A leucine in a loop of the target, a RelE/ParE family toxin from a Pseudomonadota type II toxin-antitoxin system, was touched by both the heavy and light chains of the starting antibody Fv. All structures and binding outcomes described here were predicted by computation, and none came from an experiment.

Target sequence: MPRLIWFPAALGDVQRAYRFLVTKNREAAQKAVGAIRSGVQILRHHPELGRPMEDMDREYREWLVDFGGSGYVILYRYDGEMVFIVAVRHQKEVGYTRVEKTLNP

Starting design: VH: EVQLVESGGGLVQPGGSLRLSCAASGYTFSSYGMNWVRQAPGKGLEWVGMILPGYDDKRYNQKFKDRFTISVDKSKNTLYLQMNSLRAEDTAVYYCARLDLRSKGKRFDYWGQGTLVTVSS VL: DIQMTQSPSSLSASVGDRVTITCRASKTVYKYLAWYQQKPGKAPKLLIYSASTLQSGVPSRFSGSGSGTDFTLTISSLQPEDFATYYCQQLEYAPWTFGQGTKVEIK

Here is the predicted structure of the unmutated complex.
Amino acid sequence: MPRLIWFPAALGDVQRAYRFLVTKNREAAQKAVGAIRSGVQILRHHPELGRPMEDMDREYREWLVDFGGSGYVILYRYDGEMVFIVAVRHQKEVGYTRVEKTLNP
Amino acid sequence: EVQLVESGGGLVQPGGSLRLSCAASGYTFSSYGMNWVRQAPGKGLEWVGMILPGYDDKRYNQKFKDRFTISVDKSKNTLYLQMNSLRAEDTAVYYCARLDLRSKGKRFDYWGQGTLVTVSS
Amino acid sequence: DIQMTQSPSSLSASVGDRVTITCRASKTVYKYLAWYQQKPGKAPKLLIYSASTLQSGVPSRFSGSGSGTDFTLTISSLQPEDFATYYCQQLEYAPWTFGQGTKVEIK
Repeated sequence: MPRLIWFPAALGDVQRAYRFLVTKNREAAQKAVGAIRSGVQILRHHPELGRPMEDMDREYREWLVDFGGSGYVILYRYDGEMVFIVAVRHQKEVGYTRVEKTLNP
Repeated sequence: EVQLVESGGGLVQPGGSLRLSCAASGYTFSSYGMNWVRQAPGKGLEWVGMILPGYDDKRYNQKFKDRFTISVDKSKNTLYLQMNSLRAEDTAVYYCARLDLRSKGKRFDYWGQGTLVTVSS
Repeated sequence: DIQMTQSPSSLSASVGDRVTITCRASKTVYKYLAWYQQKPGKAPKLLIYSASTLQSGVPSRFSGSGSGTDFTLTISSLQPEDFATYYCQQLEYAPWTFGQGTKVEIK
């Protein structure tokens, strides 16, 4: 079973996601962190499940974590021996500022 | 002696519901991905969805996401497919298949013999 | 999603023939490709995974090659029990999509 290491930036991403959600809905914030943690455990045991990144070194992969119609993406690197959790980001959805900007022609 | 046995197929009218079961034995159920794959008469294989039973992590072919639900009962080592709002196009043999993620590569290494679902008035 | 396209959709061959079936992916799947054999009324049976690795118990006349987007299943000397439909499947990432199948018939 590969060893797993969190990059400090990825831990910060999770903290930001929690802080954002907890002011709106504490149960949703707890579910989001729980889903991300469960996703990390999946990747620890099954690091080849994630989608390889087309624009990066082949060792980099993404894993979508869905919790009730919203989701996070875990960016990780698997070198055959170790799993590095590199970043966690919110999935692009309707209603976010970035999605609104991408709809401009 | 890995065995996967589907059941619950039959004749159902359009708009109806049906729940299929896949009883698994001979291996550690929570260590593998479990999948549903269907095959309409005379047609090819179509992936329906999967679950990682140890994590309750479900993935669906988007075609079925709003009508079909995959679940497990880990105490019975049983995979389920709940199908709602059935249409004639859902007529198919439904297979369960094990996704082996261990060792040297992903593959569907064991399949059940399938259960026939017929959606007809 | 990654679409898988097989060619040909069917072929006729005689016992002893060398048979070649191709599979093309719409995006790179690297080596995450499997081949299955299916006989009428039966479930698919795994032949090859990771593009070229033979599943245990599968005869050595079956071989797979390719990587990226273009893959080939070869049967070096067709036997009577090999008349079946063959499917490729990509396993790069879900959905785990299949090719449409290639039916191998007796000439």

Numbering is sequential along each chain, and antibody residues are marked heavy or light. The leucine, target L49, lay against heavy L52, heavy L101 and light W96. The heavy chain also covered a target helix bearing Q41, I42 and H45, while the light chain met target loop residues R51, P52 and R58.

## Variant 1

Heavy L52V+G105S was computed to be unfavorable and was dropped. In CDR-H2, the shorter valine kept target I42 but no longer reached L49. Heavy position 105, in CDR-H3, made no lasting contact either way, though neighboring heavy K106 lost its hydrogen bond to the target E48 backbone. These losses may have outweighed contacts gained elsewhere.

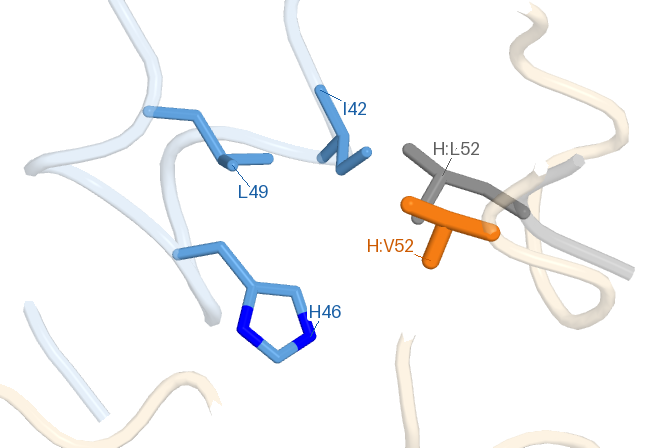
Heavy L52V, with the old side chain gray, the new one orange, and target I42, H46 and L49 blue. Throughout, dashed lines are the polar contacts of just the one model drawn; some don't hold up in repeat predictions, and the text doesn't count them.

## Variant 2

Light Y30E+E92D was computed to be favorable and became the best design so far. Light Y30, in CDR-L1, had simply rested against target R58, whereas glutamate added a salt bridge. In CDR-L3, light D92 kept target P52 and also paired with R58, and elsewhere light K27 paired with target E54. Better charge matching was the likely benefit.

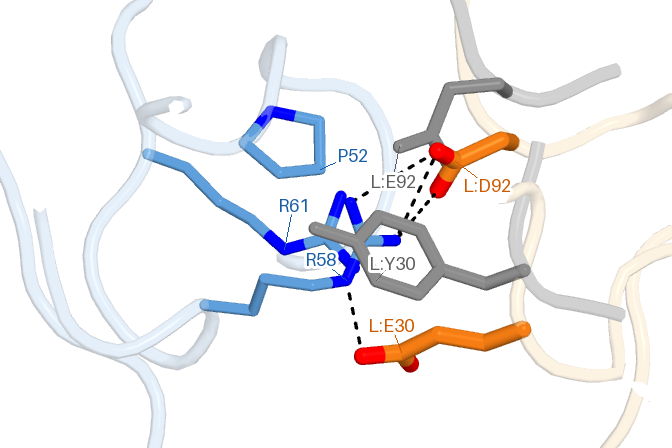
Light Y30E+E92D with target P52, R58 and R61.

## Variant 3

Heavy D56N with light V29I+E30D was predicted to be favorable, and all three replacements were carried forward. Heavy position 56 had no stable contact before or after, light position 29 still only grazed target R58, and light position 30 gave up its salt bridge to R58. The contacts did not explain the gain.

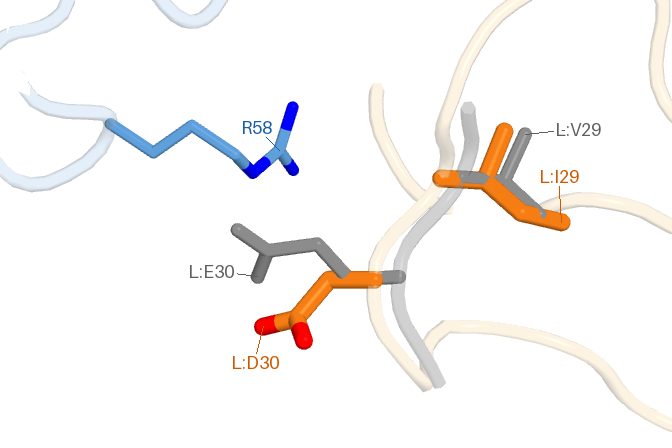
Light V29I+E30D with target R58.

## Variant 4

For heavy R59Q with light Y93I, the computed result was strongly unfavorable. Heavy R59 had lain against target W63 and hydrogen-bonded to the L64 backbone, while light Y93 had covered target R51 and P52. No reliable binding mode emerged, perhaps because the long arginine, the aromatic ring or both had helped position the antibody.

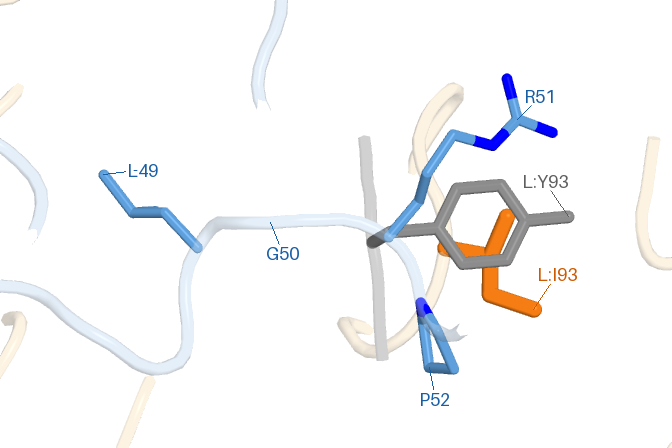
Light Y93I with target L49, G50, R51 and P52.

## Variant 5

Heavy D57Q with light D92E was computed to be highly unfavorable. Heavy position 57, in CDR-H2, still touched target I42. The longer light E92 formed salt bridges with target R58 and R61, but adjacent light Y93 lost target R51. Added contacts thus did not ensure improvement, and the size of the penalty remained unexplained.

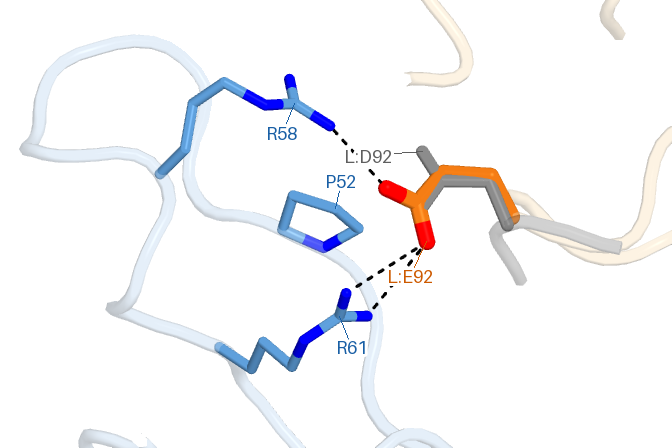
Light D92E beside target P52, R58 and R61.

## Variant 6

Combining heavy N56D with light I29V+D30F was predicted to be very unfavorable. None of the old side chains had done more than brush target R58, yet the variant could not be placed with confidence. The bulky phenylalanine, the two reversions or both may have disturbed the loops.

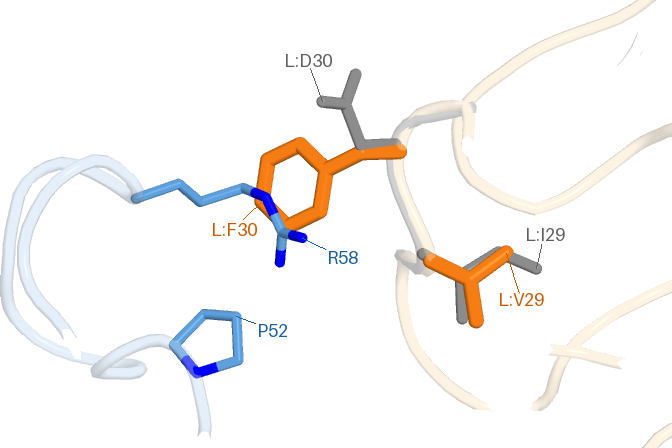
Light I29V+D30F laid onto the earlier design's pose, with target P52 and R58.

## Variant 7

Heavy S31K+L52D+Y55E was computed to be strongly unfavorable, yielding no dependable complex. Heavy S31 had only skimmed target H46, but heavy L52 had covered target I42 and L49, and heavy Y55 had lain along target Q41 and I42 while hydrogen-bonding to H45. Carboxylates are costly to remove from water and probably suited this partly nonpolar surface poorly.

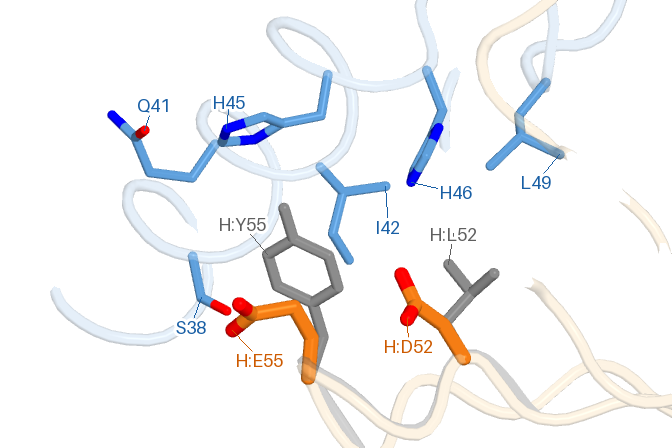
Heavy L52D+Y55E overlaid on the earlier pose, with target S38, Q41, I42, H45, H46 and L49.

## Variant 8

The prediction for light D30F+W96L was highly unfavorable, with the binding geometry left uncertain. Light W96 had pressed on target L49, and leucine may have been too small to fill its place. However, light D30F, near target R58, had also appeared in variant 6 and could have contributed.

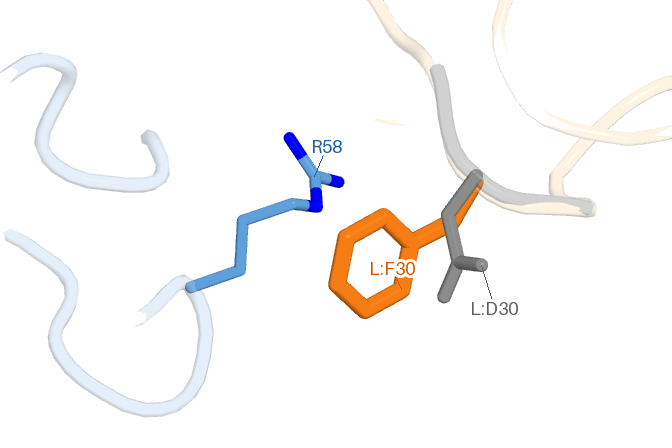
Light D30F overlaid on the earlier pose, with target R58.

## Variant 9

Heavy D57M+L101N with light T28D was computed to be very unfavorable. In CDR-H3, asparagine kept target L49 but lost H46. Methionine added contact with target W63, while light position 28 stayed at the fringe of target R58. The antibody shifted and heavy L52 left target I42, suggesting that the nonpolar center had been disturbed.

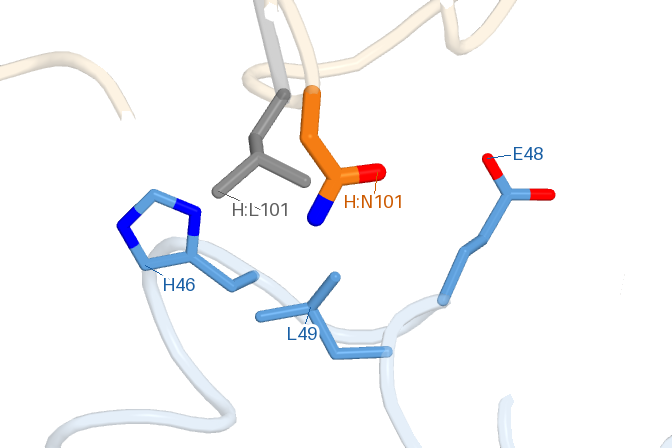
Heavy L101N with target H46, E48 and L49.

## Variant 10

Light Y32V+D92W+Y93F came out strongly unfavorable in the computation. Light Y32, in CDR-L1, had hydrogen-bonded to target E48 and R61, whereas valine made no persistent contact. Tryptophan kept target P52 but could not form the R58 salt bridge, and phenylalanine held target R51 but lost P52. Stripping polar groups from opposite this charged surface probably mattered.

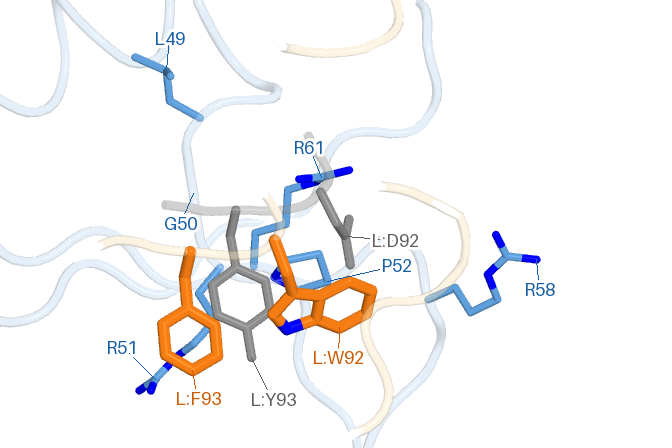
Light D92W+Y93F with target L49, G50, R51, P52, R58 and R61.

## Variant 11

Heavy L52V with light Y32R+Y93W was computed to be highly unfavorable, and no trustworthy arrangement was found. Valine had already fallen short of target L49 in variant 1. Arginine may have been repelled by target R61, and tryptophan may have crowded target R51 and P52, but these effects could not be separated.

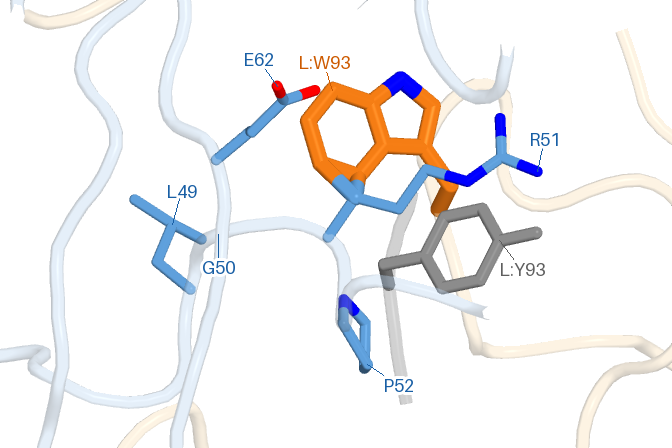
Light Y93W with target L49, G50, R51, P52 and E62.

## Variant 12

Heavy S31D+Y32D, in CDR-H1, was computed to be favorable and became the best design so far. Where serine had only grazed target H46, heavy D31 settled against it and formed a backbone hydrogen bond. Heavy position 32 made no stable contact in either form. The closer fit may have helped, as may added negative charge near an arginine-rich site.

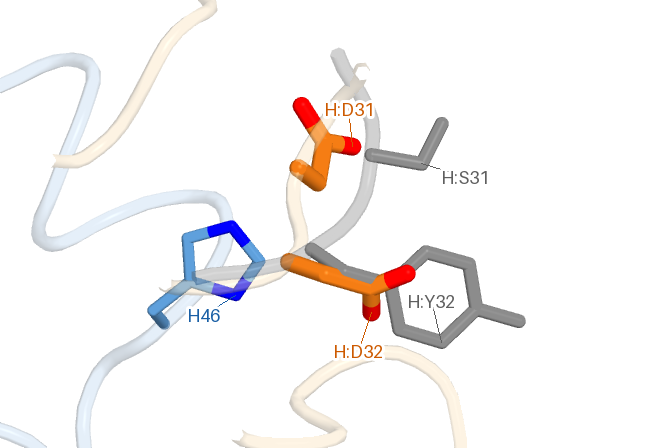
Heavy S31D+Y32D with target H46.

## Variant 13

Pairing heavy L101P with light D92T was predicted to be strongly unfavorable. Proline lost target L49 and scarcely reached H46, while threonine kept target P52 without the R58 salt bridge. Light D30 paired with R58 instead, but this and other new contacts apparently did not compensate.

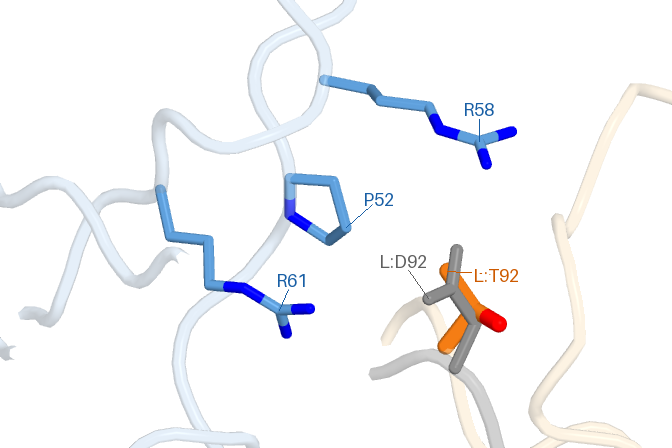
Light D92T beside target P52, R58 and R61.

## Variant 14

Heavy D31N+L52R was computed to be very unfavorable and gave no reliable complex. Asparagine removed the charge beside target H46 with little change in shape. Arginine seemed the likelier cause, since it put a long, charged side chain where leucine had met the nonpolar target I42 and L49.

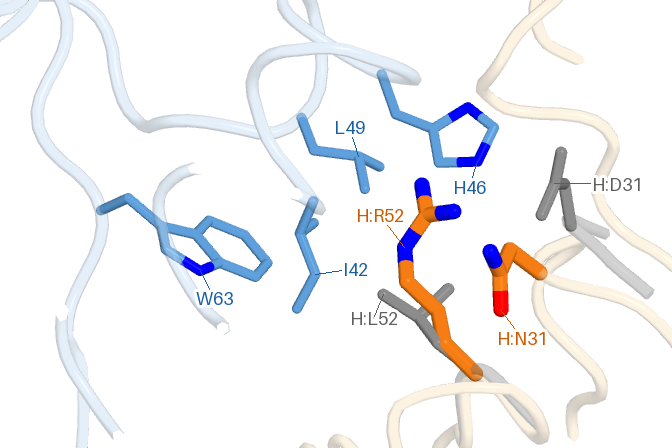
Heavy D31N+L52R overlaid on the earlier pose, with target I42, H46, L49 and W63.

## Variant 15

For heavy L52Q+R59I with light Y32N, the computed outcome was highly unfavorable, and the antibody's placement was unresolved. Glutamine made a nonpolar contact position polar, isoleucine's side chain could not hydrogen-bond to the target L64 backbone, and asparagine may have been too short to reach target E48. Any of these could have contributed.

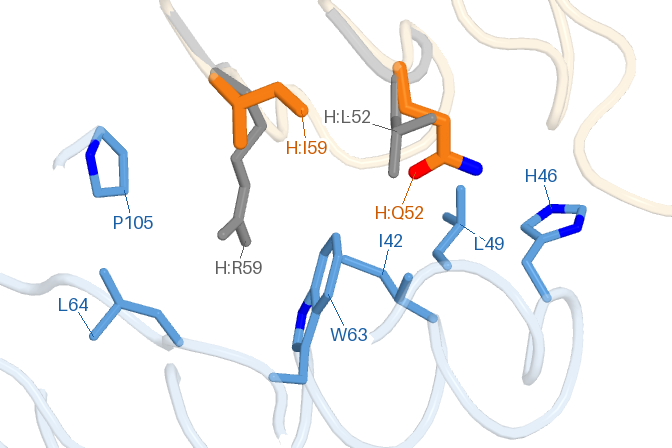
Heavy L52Q+R59I overlaid on the earlier pose, with target residues including I42, L49, W63 and L64.

## Variant 16

Heavy D31S+D57I was computed to be strongly unfavorable. Serine preserved the contacts with target H46, so these did not require aspartate. Isoleucine added target W63 and new salt bridges formed elsewhere, but heavy L52 lost target I42 and heavy Y55 lost target Q41. As in variant 9, a larger nonpolar residue at heavy position 57 may have displaced its neighbors.

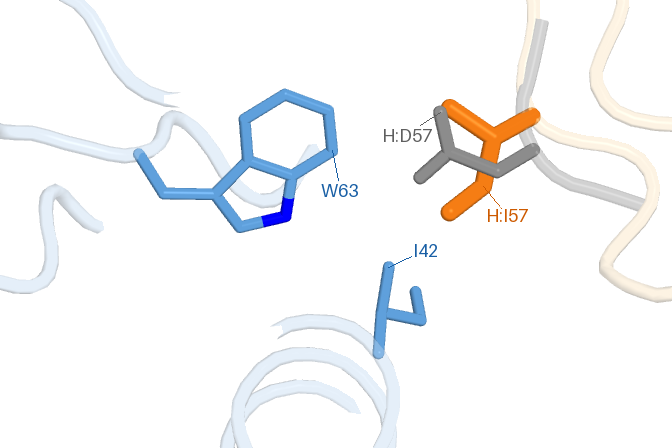
Heavy D57I with target I42 and W63.

## Variant 17

Heavy Y55I with light D92Y was predicted to be very unfavorable, leaving no well-defined binding mode. Isoleucine lacked the hydroxyl for a hydrogen bond to target H45, and tyrosine lacked the charge to pair with target R58. Both chains may therefore have lost an anchor.

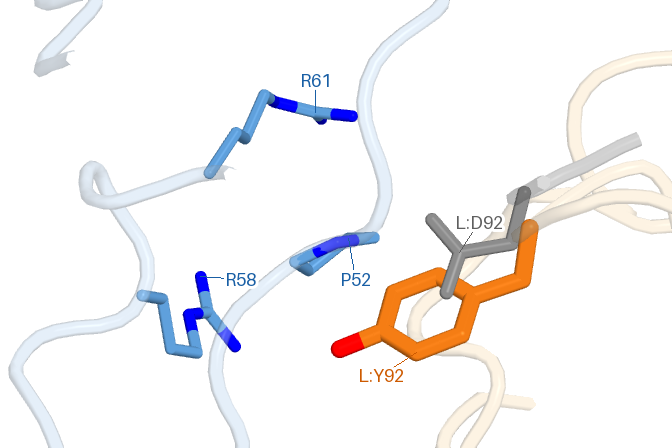
Light D92Y beside target P52, R58 and R61.

## What the predictions favored

Variant 12 was the best overall and was computed to be far more favorable than the start. It carried heavy S31D+Y32D+D56N and light V29I+Y30D+E92D.

Final design: VH: EVQLVESGGGLVQPGGSLRLSCAASGYTFSDDGMNWVRQAPGKGLEWVGMILPGYNDKRYNQKFKDRFTISVDKSKNTLYLQMNSLRAEDTAVYYCARLDLRSKGKRFDYWGQGTLVTVSS VL: DIQMTQSPSSLSASVGDRVTITCRASKTIDKYLAWYQQKPGKAPKLLIYSASTLQSGVPSRFSGSGSGTDFTLTISSLQPEDFATYYCQQLDYAPWTFGQGTKVEIK

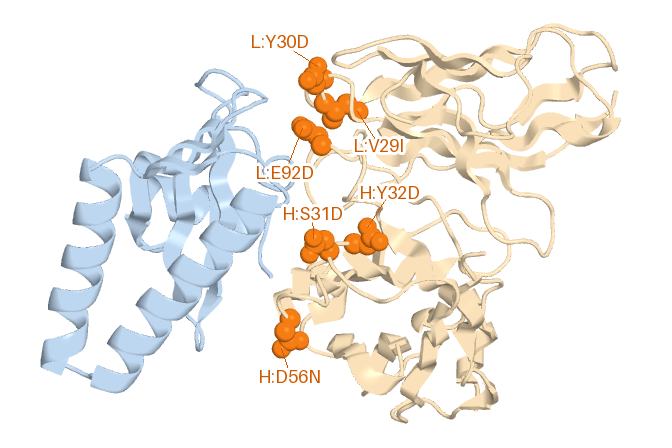
The final complex, with the target pale blue, the antibody pale orange and side chains that differ from the start as orange spheres.

Because replacements always came in groups, preferences at single positions remained inferences. The predictions favored a nonpolar center of heavy L52, heavy L101 and light W96 around target L49. Beside it, they favored side chains that both packed and hydrogen-bonded: heavy Y55 on the target helix, heavy R59 at target W63 and L64, and light Y32 at target E48. Light Y93 supplied an aromatic ring against target R51 and P52.

At the edges, the predictions favored short acidic side chains, notably light D92 facing target R58 and the heavy D31 and D32 pair, of which D31 met target H46. They disfavored variants that shortened the central leucines or made them polar, replaced the contacting aromatic residues just named, enlarged heavy D57, put phenylalanine at light position 30, or exchanged light D92, even for glutamate.